Designing an antibody against a CsbD family protein

The surface covered by this antibody consists of helical segments and adjoining loops on a CsbD family protein from Rhodospirillales, and it mixes charged, polar and hydrophobic side chains.

Target sequence: MAPSAYAASSGTWDQVEGNWNQFAGKVKQRWGKLTDDDVTVINGKRQELVGKIQERYGVAKKEAEKQVDEWEKTQAVR

Starting antibody Fv: VH: EVQLQESGPSLVKPSQTLSLTCSVTGDSITSGYWNWIRKFPGNKLEYMGYIFKDGKAYYNPSLESRISITRDTSKNQYYLQLNSVTTEDTATYFCAREKRLGAFEYWGQGTTLTVSS VL: QAVVTQESALTTSPGETVTLTCRSSTGAVADGGDPNWVQEKPDHLFTGLIGGFFSRVPGVPARFSGSLIGDKAALTITGAQTEDEAIYFCALYYDYHAVFGGGTKLTVL

Modelled complex:
């Protein structure tokens, strides 16, 4: 099943989580410092992705959340 | 202030193993990324691999069969081993740290290694 | 095996704005978001300029900025200075390791 363009509504992450096998590759492409083990730990959970971005990039939670919000919008555009 | 300094032999014979040390002061190697990067004659850079703060090492796939990166946290040092060297491994070898903002913040001054008979 | 391509050389003048680019053989850099930029001055003096999310390394002059232009990563020097004469490398991350470009020699005349 192709990833849905609808994933950003009301802070919802449900489509990314439900289709993690399809989104995991895009996450690794967007955040190239994430490892295969990181992607496994994330397992479609938004808070885990935010935490791994903080860990791998050495940025504050607010910056990591901003990055995920922006990426989520690009996934929702179709 | 964070400082990195490479040390090791300046000459290695073909088929031998290159072993280099990066000595780190001003920060702990248990935080951030600790990289090995080499610069070939002709100004080409090659990212070789890293050891992350958790002690796991990851390598450029082109080197994966020959490379090992390890550390000794009690000495605040990390190491490069490159097996079965050829003259194509002649380069200047740098250690470099990534931590804040995912940037290559601090580099050593480099150590030149020649692979020759 | 990704190939990262940069201009081999560029010439600018003090006070001018110059933009260096970085292209990936695997597709648009906008889809993979971690361009890093480093500067090499003589005697193998490497300095990080731009890290993740186009962030400027603390202490790097504000005239240096990272961005995306079309499918490429870009380093812009707004108001180049003579001390900016150097070789500039970009690095793009693929599968948790970096691939460096061939470097751009910037001459400031």
């Amino acid at each position: 099943m192709a990833p849905s363009a609808y994933a950003a509504s009301s802070g919802t992450w449900d489509q990314v989580e439900g289709n993690w096998n399809q989104f995991a590759g895009k996450v690794k492409q967007r955040w190239g410092k994430l490892t295969d083990d990181d992607v496994t730990v994330i397992n479609g959970k938004r808070q885990e992705l935010v935490g791994k971005i903080q860990e791998r990039y050495g940025v504050a939670k607010k910056e990591a959340e901003k990055q995920v919000d922006e990426w989520e919008k690009t996934q929702a555009v179709r | 202030e964070v400082q990195l300094q490479e040390s090791g032999p300046s000459l290695v014979k073909p088929s031998q193993t290159l072993s280099l040390t990066c000595s780190v002061t001003g920060d702990s190697i248990t935080s951030g990324y600790w990289n090995w990067i080499r610069k070939f004659p002709g100004n080409k850079l090659e990212y070789m691999g890293y050891i992350f703060k958790d002690g796991k090492a990851y390598y450029n796939p082109s080197l994966e069969s020959r490379i090992s990166i390890t550390r000794d946290t009690s000495k605040n040092q990390y190491y490069l081993q490159l097996n079965s060297v050829t003259t194509e491994d002649t380069a200047t070898y740098f250690c470099a740290r990534e931590k804040r903002l995912g940037a290559f913040e601090y580099w050593g001054q480099g150590t030149t290694l020649t692979v020759s008979s | 095996q990704a190939v990262v391509t940069q201009e081999s050389a560029l010439t600018t003048s003090p006070g001018e704005t110059v933009t260096l680019t970085c292209r990936s053989s695997t597709g648009a850099v906008a889809d993979g978001g971690d361009p890093n930029w480093v500067q090499e001055k003589p005697d193998h003096l490497f300095t990080g300029l731009i890290g993740g999310f186009f962030s400027r390394v603390p202490g790097v002059p504000a005239r240096f900025s990272g961005s995306l232009i079309g499918d490429k990563a870009a380093l812009t020097i707004t108001g180049a200075q003579t001390e900016d004469e150097a070789i500039y490398f970009c690095a793009l991350y693929y599968d948790y390791h970096a691939v460096f470009g061939g470097g751009t020699k910037l001459t400031v005349l």

Structures and outcomes alike are computed, so read every binding effect as a prediction. HC and LC mark the antibody's heavy and light chains, each numbered sequentially, and residues without either label belong to the target. Each trial modifies the best design so far and is compared with it.

1. HC Glu98, in CDR-H3, forms a salt bridge with Lys33. What happens on mutating HC Glu98 to Gln? Prediction: binding is greatly reduced, and the mutation is dropped. No reliable pose emerges. Glutamine has a similar shape but no charge, suggesting that the lysine needs an acidic partner.

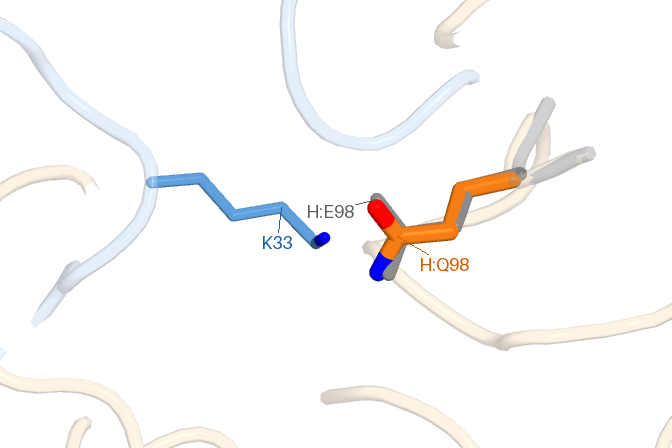
HC Glu98 to Gln, overlaid on the earlier pose beside Lys33, with the old side chain gray, the new one orange and the target blue. Dashes in these pictures mark polar contacts in a single prediction; the text follows the consensus of the predictions, so the two can differ.

2. In CDR-H2, HC Phe52 rests against Glu55 and Arg56, while HC Lys53 grazes Glu55. How do HC Phe52 to His and HC Lys53 to Ile fare together? Prediction: the pair ranks far lower and is discarded. The antibody cannot be placed with confidence. Lost phenyl packing or lost charge attraction could be responsible.

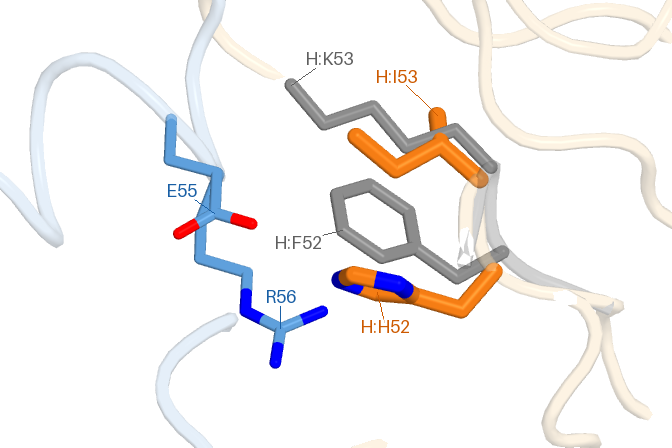
HC Phe52 to His and HC Lys53 to Ile, overlaid on the earlier pose near Glu55 and Arg56.

3. LC Asp34, in CDR-L1, hydrogen-bonds to the Gly32 backbone and to Tyr57, which it also lies against. What does LC Asp34 to Asn do? Prediction: it is very damaging and is not kept. The pose is uncertain, but since asparagine can still hydrogen-bond, the missing negative charge is a plausible cause.

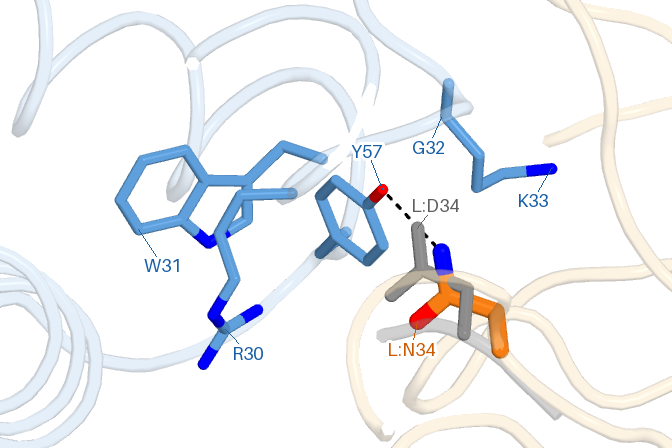
LC Asp34 to Asn, with Arg30, Gly32 and Tyr57.

4. HC Tyr50, in CDR-H2, only brushes Thr35. What follows from HC Tyr50 to Leu? Prediction: binding is reduced, so the tyrosine stays. There is no dependable pose, and so light a contact hardly explains the loss. The ring may support neighboring antibody loops.

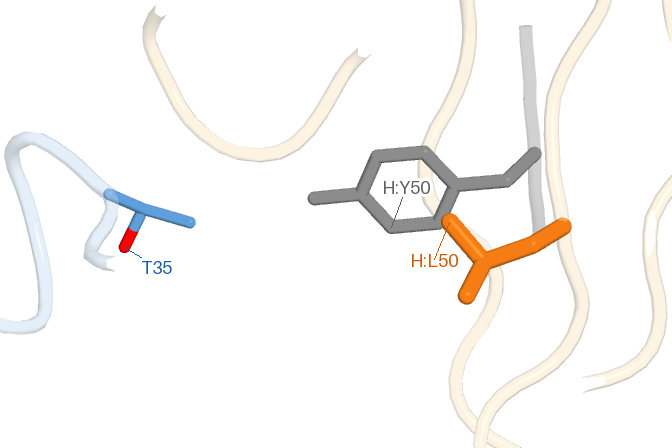
HC Tyr50 to Leu, near Thr35.

5. LC Gly33, in CDR-L1, skims Arg30, and LC Ala98, in CDR-L3, has no stable target contact. What of LC Gly33 to Asn with LC Ala98 to Asp? Prediction: binding is essentially unchanged, and the starting design remains. Neither new residue engages the target. Elsewhere, gains such as HC Leu101 packing against Val59 may offset the loss of LC Asp34's hydrogen bonds and HC Tyr58's contact with Thr35.

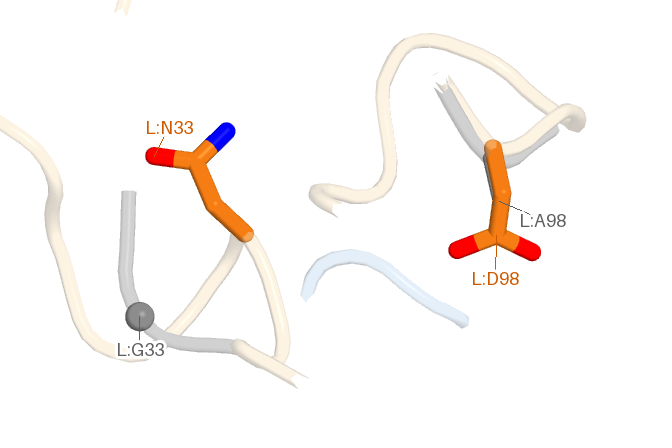
LC Gly33 to Asn and LC Ala98 to Asp, with the old antibody overlaid on the new pose and no target residue close enough to draw.

6. HC Tyr33, in CDR-H1, packs against Lys33 and Arg56 and hydrogen-bonds to the Arg56 backbone. How does HC Tyr33 to Gln compare? Prediction: binding is greatly improved, making this the best design so far. Glutamine only grazes Lys33, and LC Tyr93 loses its hydrogen bond to that lysine, but LC Asp34 gains a salt bridge with Arg30. Removing the bulky ring may let the antibody settle more favorably.

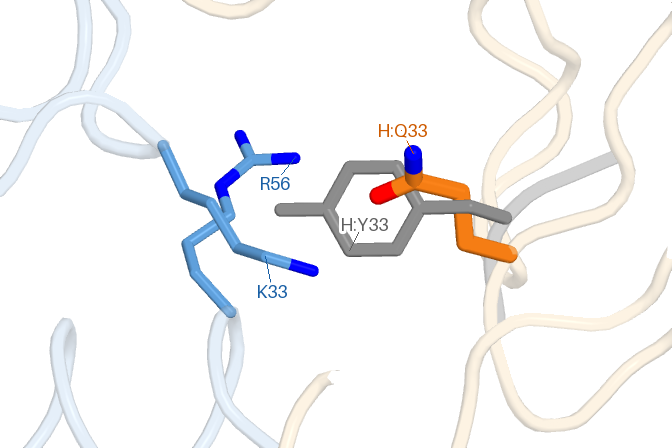
HC Tyr33 to Gln, with Lys33 and Arg56.

7. LC Tyr96, in CDR-L3, makes a backbone-to-backbone hydrogen bond with Gly32 and leans on Thr35. What is the effect of LC Tyr96 to Asn? Prediction: the variant ranks higher and is carried forward. Asparagine keeps both interactions, so the ring appears dispensable, though the contacts do not explain the gain.

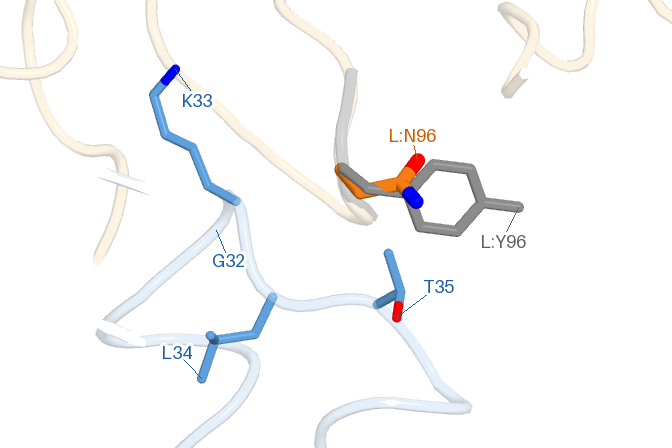
LC Tyr96 to Asn, beside the loop from Gly32 to Thr35.

8. Also in CDR-L3, LC Tyr93 packs against Gly32 and Lys33, while LC Ala98 still lacks a steady contact. What comes of LC Tyr93 to Val with LC Ala98 to Tyr? Prediction: this is a better predicted binder, and both mutations are kept. Valine preserves the packing, and the new tyrosine lightly touches Lys33. HC Gln33 gains a hydrogen bond to Lys33, while LC Asp34 loses its bond to Gly32. The lysine may fit better, but neither mutation can be credited alone.

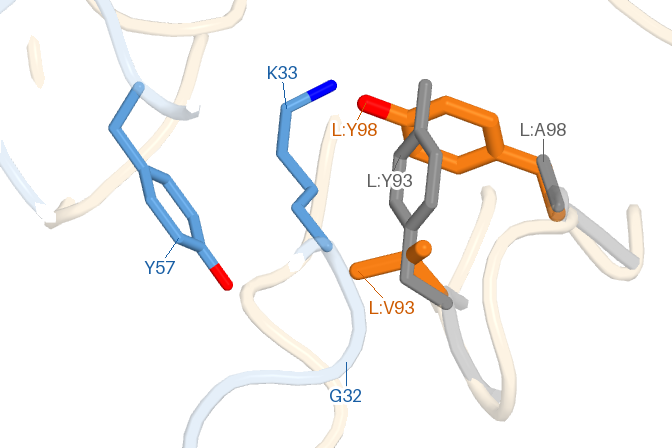
LC Tyr93 to Val and LC Ala98 to Tyr, with Gly32, Lys33 and Tyr57.

9. LC Gly33 now skims Gln29 and Arg30, while LC Asp34 pairs with Arg30 and both hydrogen-bonds to and packs against Tyr57. How do LC Gly33 to Leu and LC Asp34 to Ser perform? Prediction: they strongly destabilize the complex and are dropped. Leucine finds no steady partner, and serine retains only the packing, although LC Asp31 takes up a salt bridge with Arg30. Together with trial 3, this suggests that LC position 34 needs its charge, though the leucine may contribute.

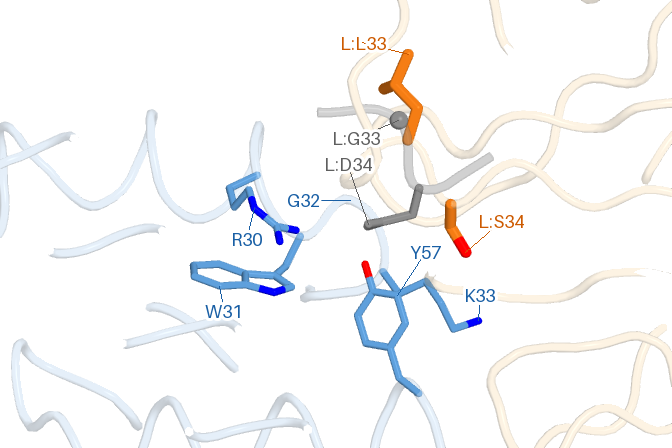
LC Gly33 to Leu and LC Asp34 to Ser, with Arg30, Gly32 and Tyr57.

10. LC Gly32, in CDR-L1, lightly touches Gln29 and Arg30. What happens with LC Gly32 to Leu? Prediction: it yields a poorer predicted binder, so glycine stays. The contacts are unchanged and offer no explanation. Perhaps the loop relies on glycine's backbone flexibility.

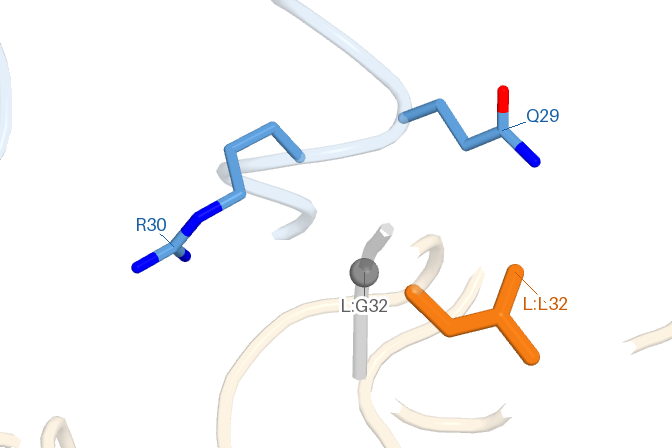
LC Gly32 to Leu, near Gln29 and Arg30.

11. LC Phe53, in CDR-L2, nestles among Trp31, Ile53, Tyr57, Val59 and Gln67. What does LC Phe53 to Tyr bring? Prediction: binding is sharply reduced, and phenylalanine is retained. Tyrosine hydrogen-bonds to Arg30, Trp31 and Gln67 but no longer packs against Trp31, Ile53, Tyr57 or Val59. Its hydroxyl probably draws the ring out of this hydrophobic patch, a loss the new bonds do not repay.

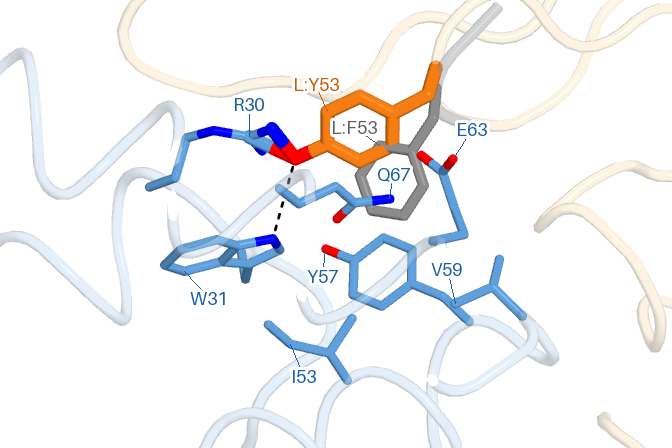
LC Phe53 to Tyr, with Arg30, Trp31, Ile53, Tyr57, Val59 and Gln67.

12. LC Asp95, in CDR-L3, forms a salt bridge with Lys28 but also sits near the like-charged Asp36. How does LC Asp95 to Gly turn out? Prediction: it ranks much lower and is set aside. Glycine merely brushes Gly32, and the bridge disappears, as do LC Asp34's bridge to Arg30 and LC Asn96's backbone bond. The attraction seems to outweigh the repulsion, and glycine may also loosen the loop.

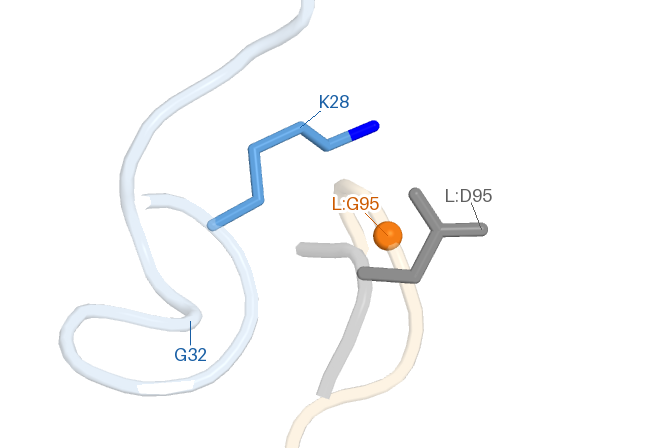
LC Asp95 to Gly, with Lys28 and Gly32.

13. HC Glu98 still pairs with Lys33. What about HC Glu98 to Arg? Prediction: the mutation is highly damaging and is rejected. No trustworthy pose is found. Arginine would set a positive charge against the lysine, so both substitutions at this position point to a need for an acid.

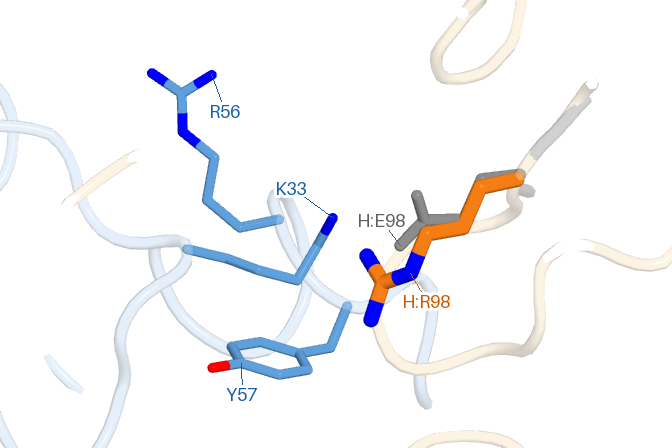
HC Glu98 to Arg, overlaid on the earlier pose with Lys33, Arg56 and Tyr57.

14. HC Arg100, in CDR-H3, grazes Tyr57 and Gly58, while LC Gly33 skims Gln29 and Arg30. What results from HC Arg100 to Ile with LC Gly33 to Lys? Prediction: binding is much reduced, and neither is kept. Isoleucine just reaches Gly58, and lysine has no stable contact. HC Leu101's backbone bond to Tyr57, HC Gln33's bond to Lys33 and LC Asp34's salt bridge all vanish. Either a reshaped CDR-H3 or added positive charge near Arg30 could be the cause.

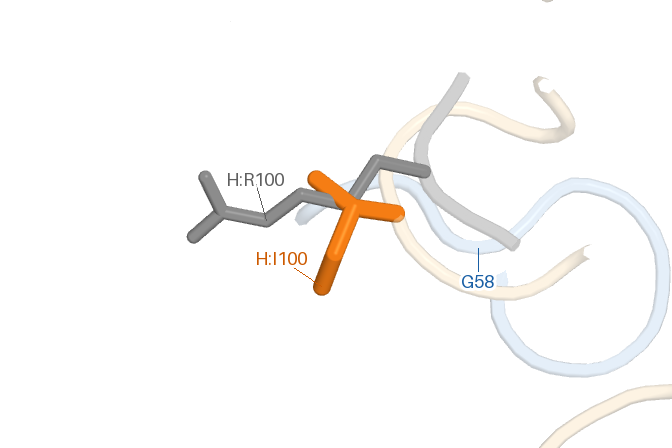
HC Arg100 to Ile, beside Gly58.

15. HC Tyr58, in CDR-H2, lies against Thr35. How does HC Tyr58 to Asp fare? Prediction: it greatly destabilizes the complex and is not adopted. Aspartate makes no steady target contact. Trial 5 lost the same packing without a net penalty, so the new charge may also matter, perhaps because Thr35 adjoins Asp36 and Asp37.

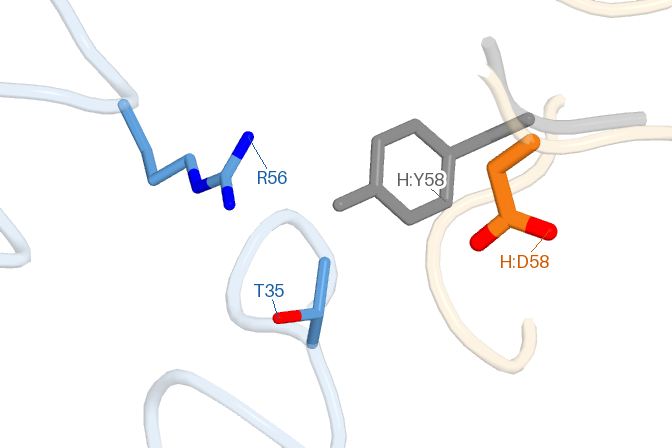
HC Tyr58 to Asp, with Thr35 and Arg56.

The best design overall comes from trial 8 and carries HC Tyr33 to Gln, LC Tyr96 to Asn, LC Tyr93 to Val and LC Ala98 to Tyr. Its modeled interface is confident, and its predicted binding is greatly improved over the start.

Final sequence: VH: EVQLQESGPSLVKPSQTLSLTCSVTGDSITSGQWNWIRKFPGNKLEYMGYIFKDGKAYYNPSLESRISITRDTSKNQYYLQLNSVTTEDTATYFCAREKRLGAFEYWGQGTTLTVSS VL: QAVVTQESALTTSPGETVTLTCRSSTGAVADGGDPNWVQEKPDHLFTGLIGGFFSRVPGVPARFSGSLIGDKAALTITGAQTEDEAIYFCALVYDNHYVFGGGTKLTVL

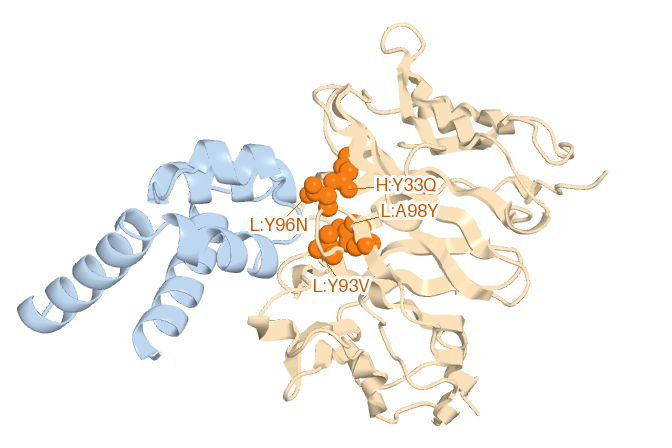
The final complex, with the target pale blue, the antibody pale orange and the mutated side chains as orange spheres.

What does this target want from a binder? The predictions favor acids facing its basic residues: HC Glu98 at Lys33, LC Asp34 at Arg30 and LC Asp95 at Lys28. They favor a nonpolar ring, LC Phe53, in the patch formed by Trp31, Ile53, Tyr57 and Val59. Aromatics are best retained at HC positions 50 and 58 near Thr35, and possibly at HC position 52. The backbones of HC Leu101, HC Gly102 and LC Asn96 supply hydrogen bonds to the target's own backbone.

Around the loop from Gly32 to Thr35, the predictions prefer smaller polar residues to tyrosine at HC position 33 and LC position 96, along with LC Val93 and LC Tyr98 as a pair. They argue against neutralizing or reversing the acids, adding a hydroxyl to LC Phe53, putting leucine in place of LC Gly32, or introducing an acid at HC position 58.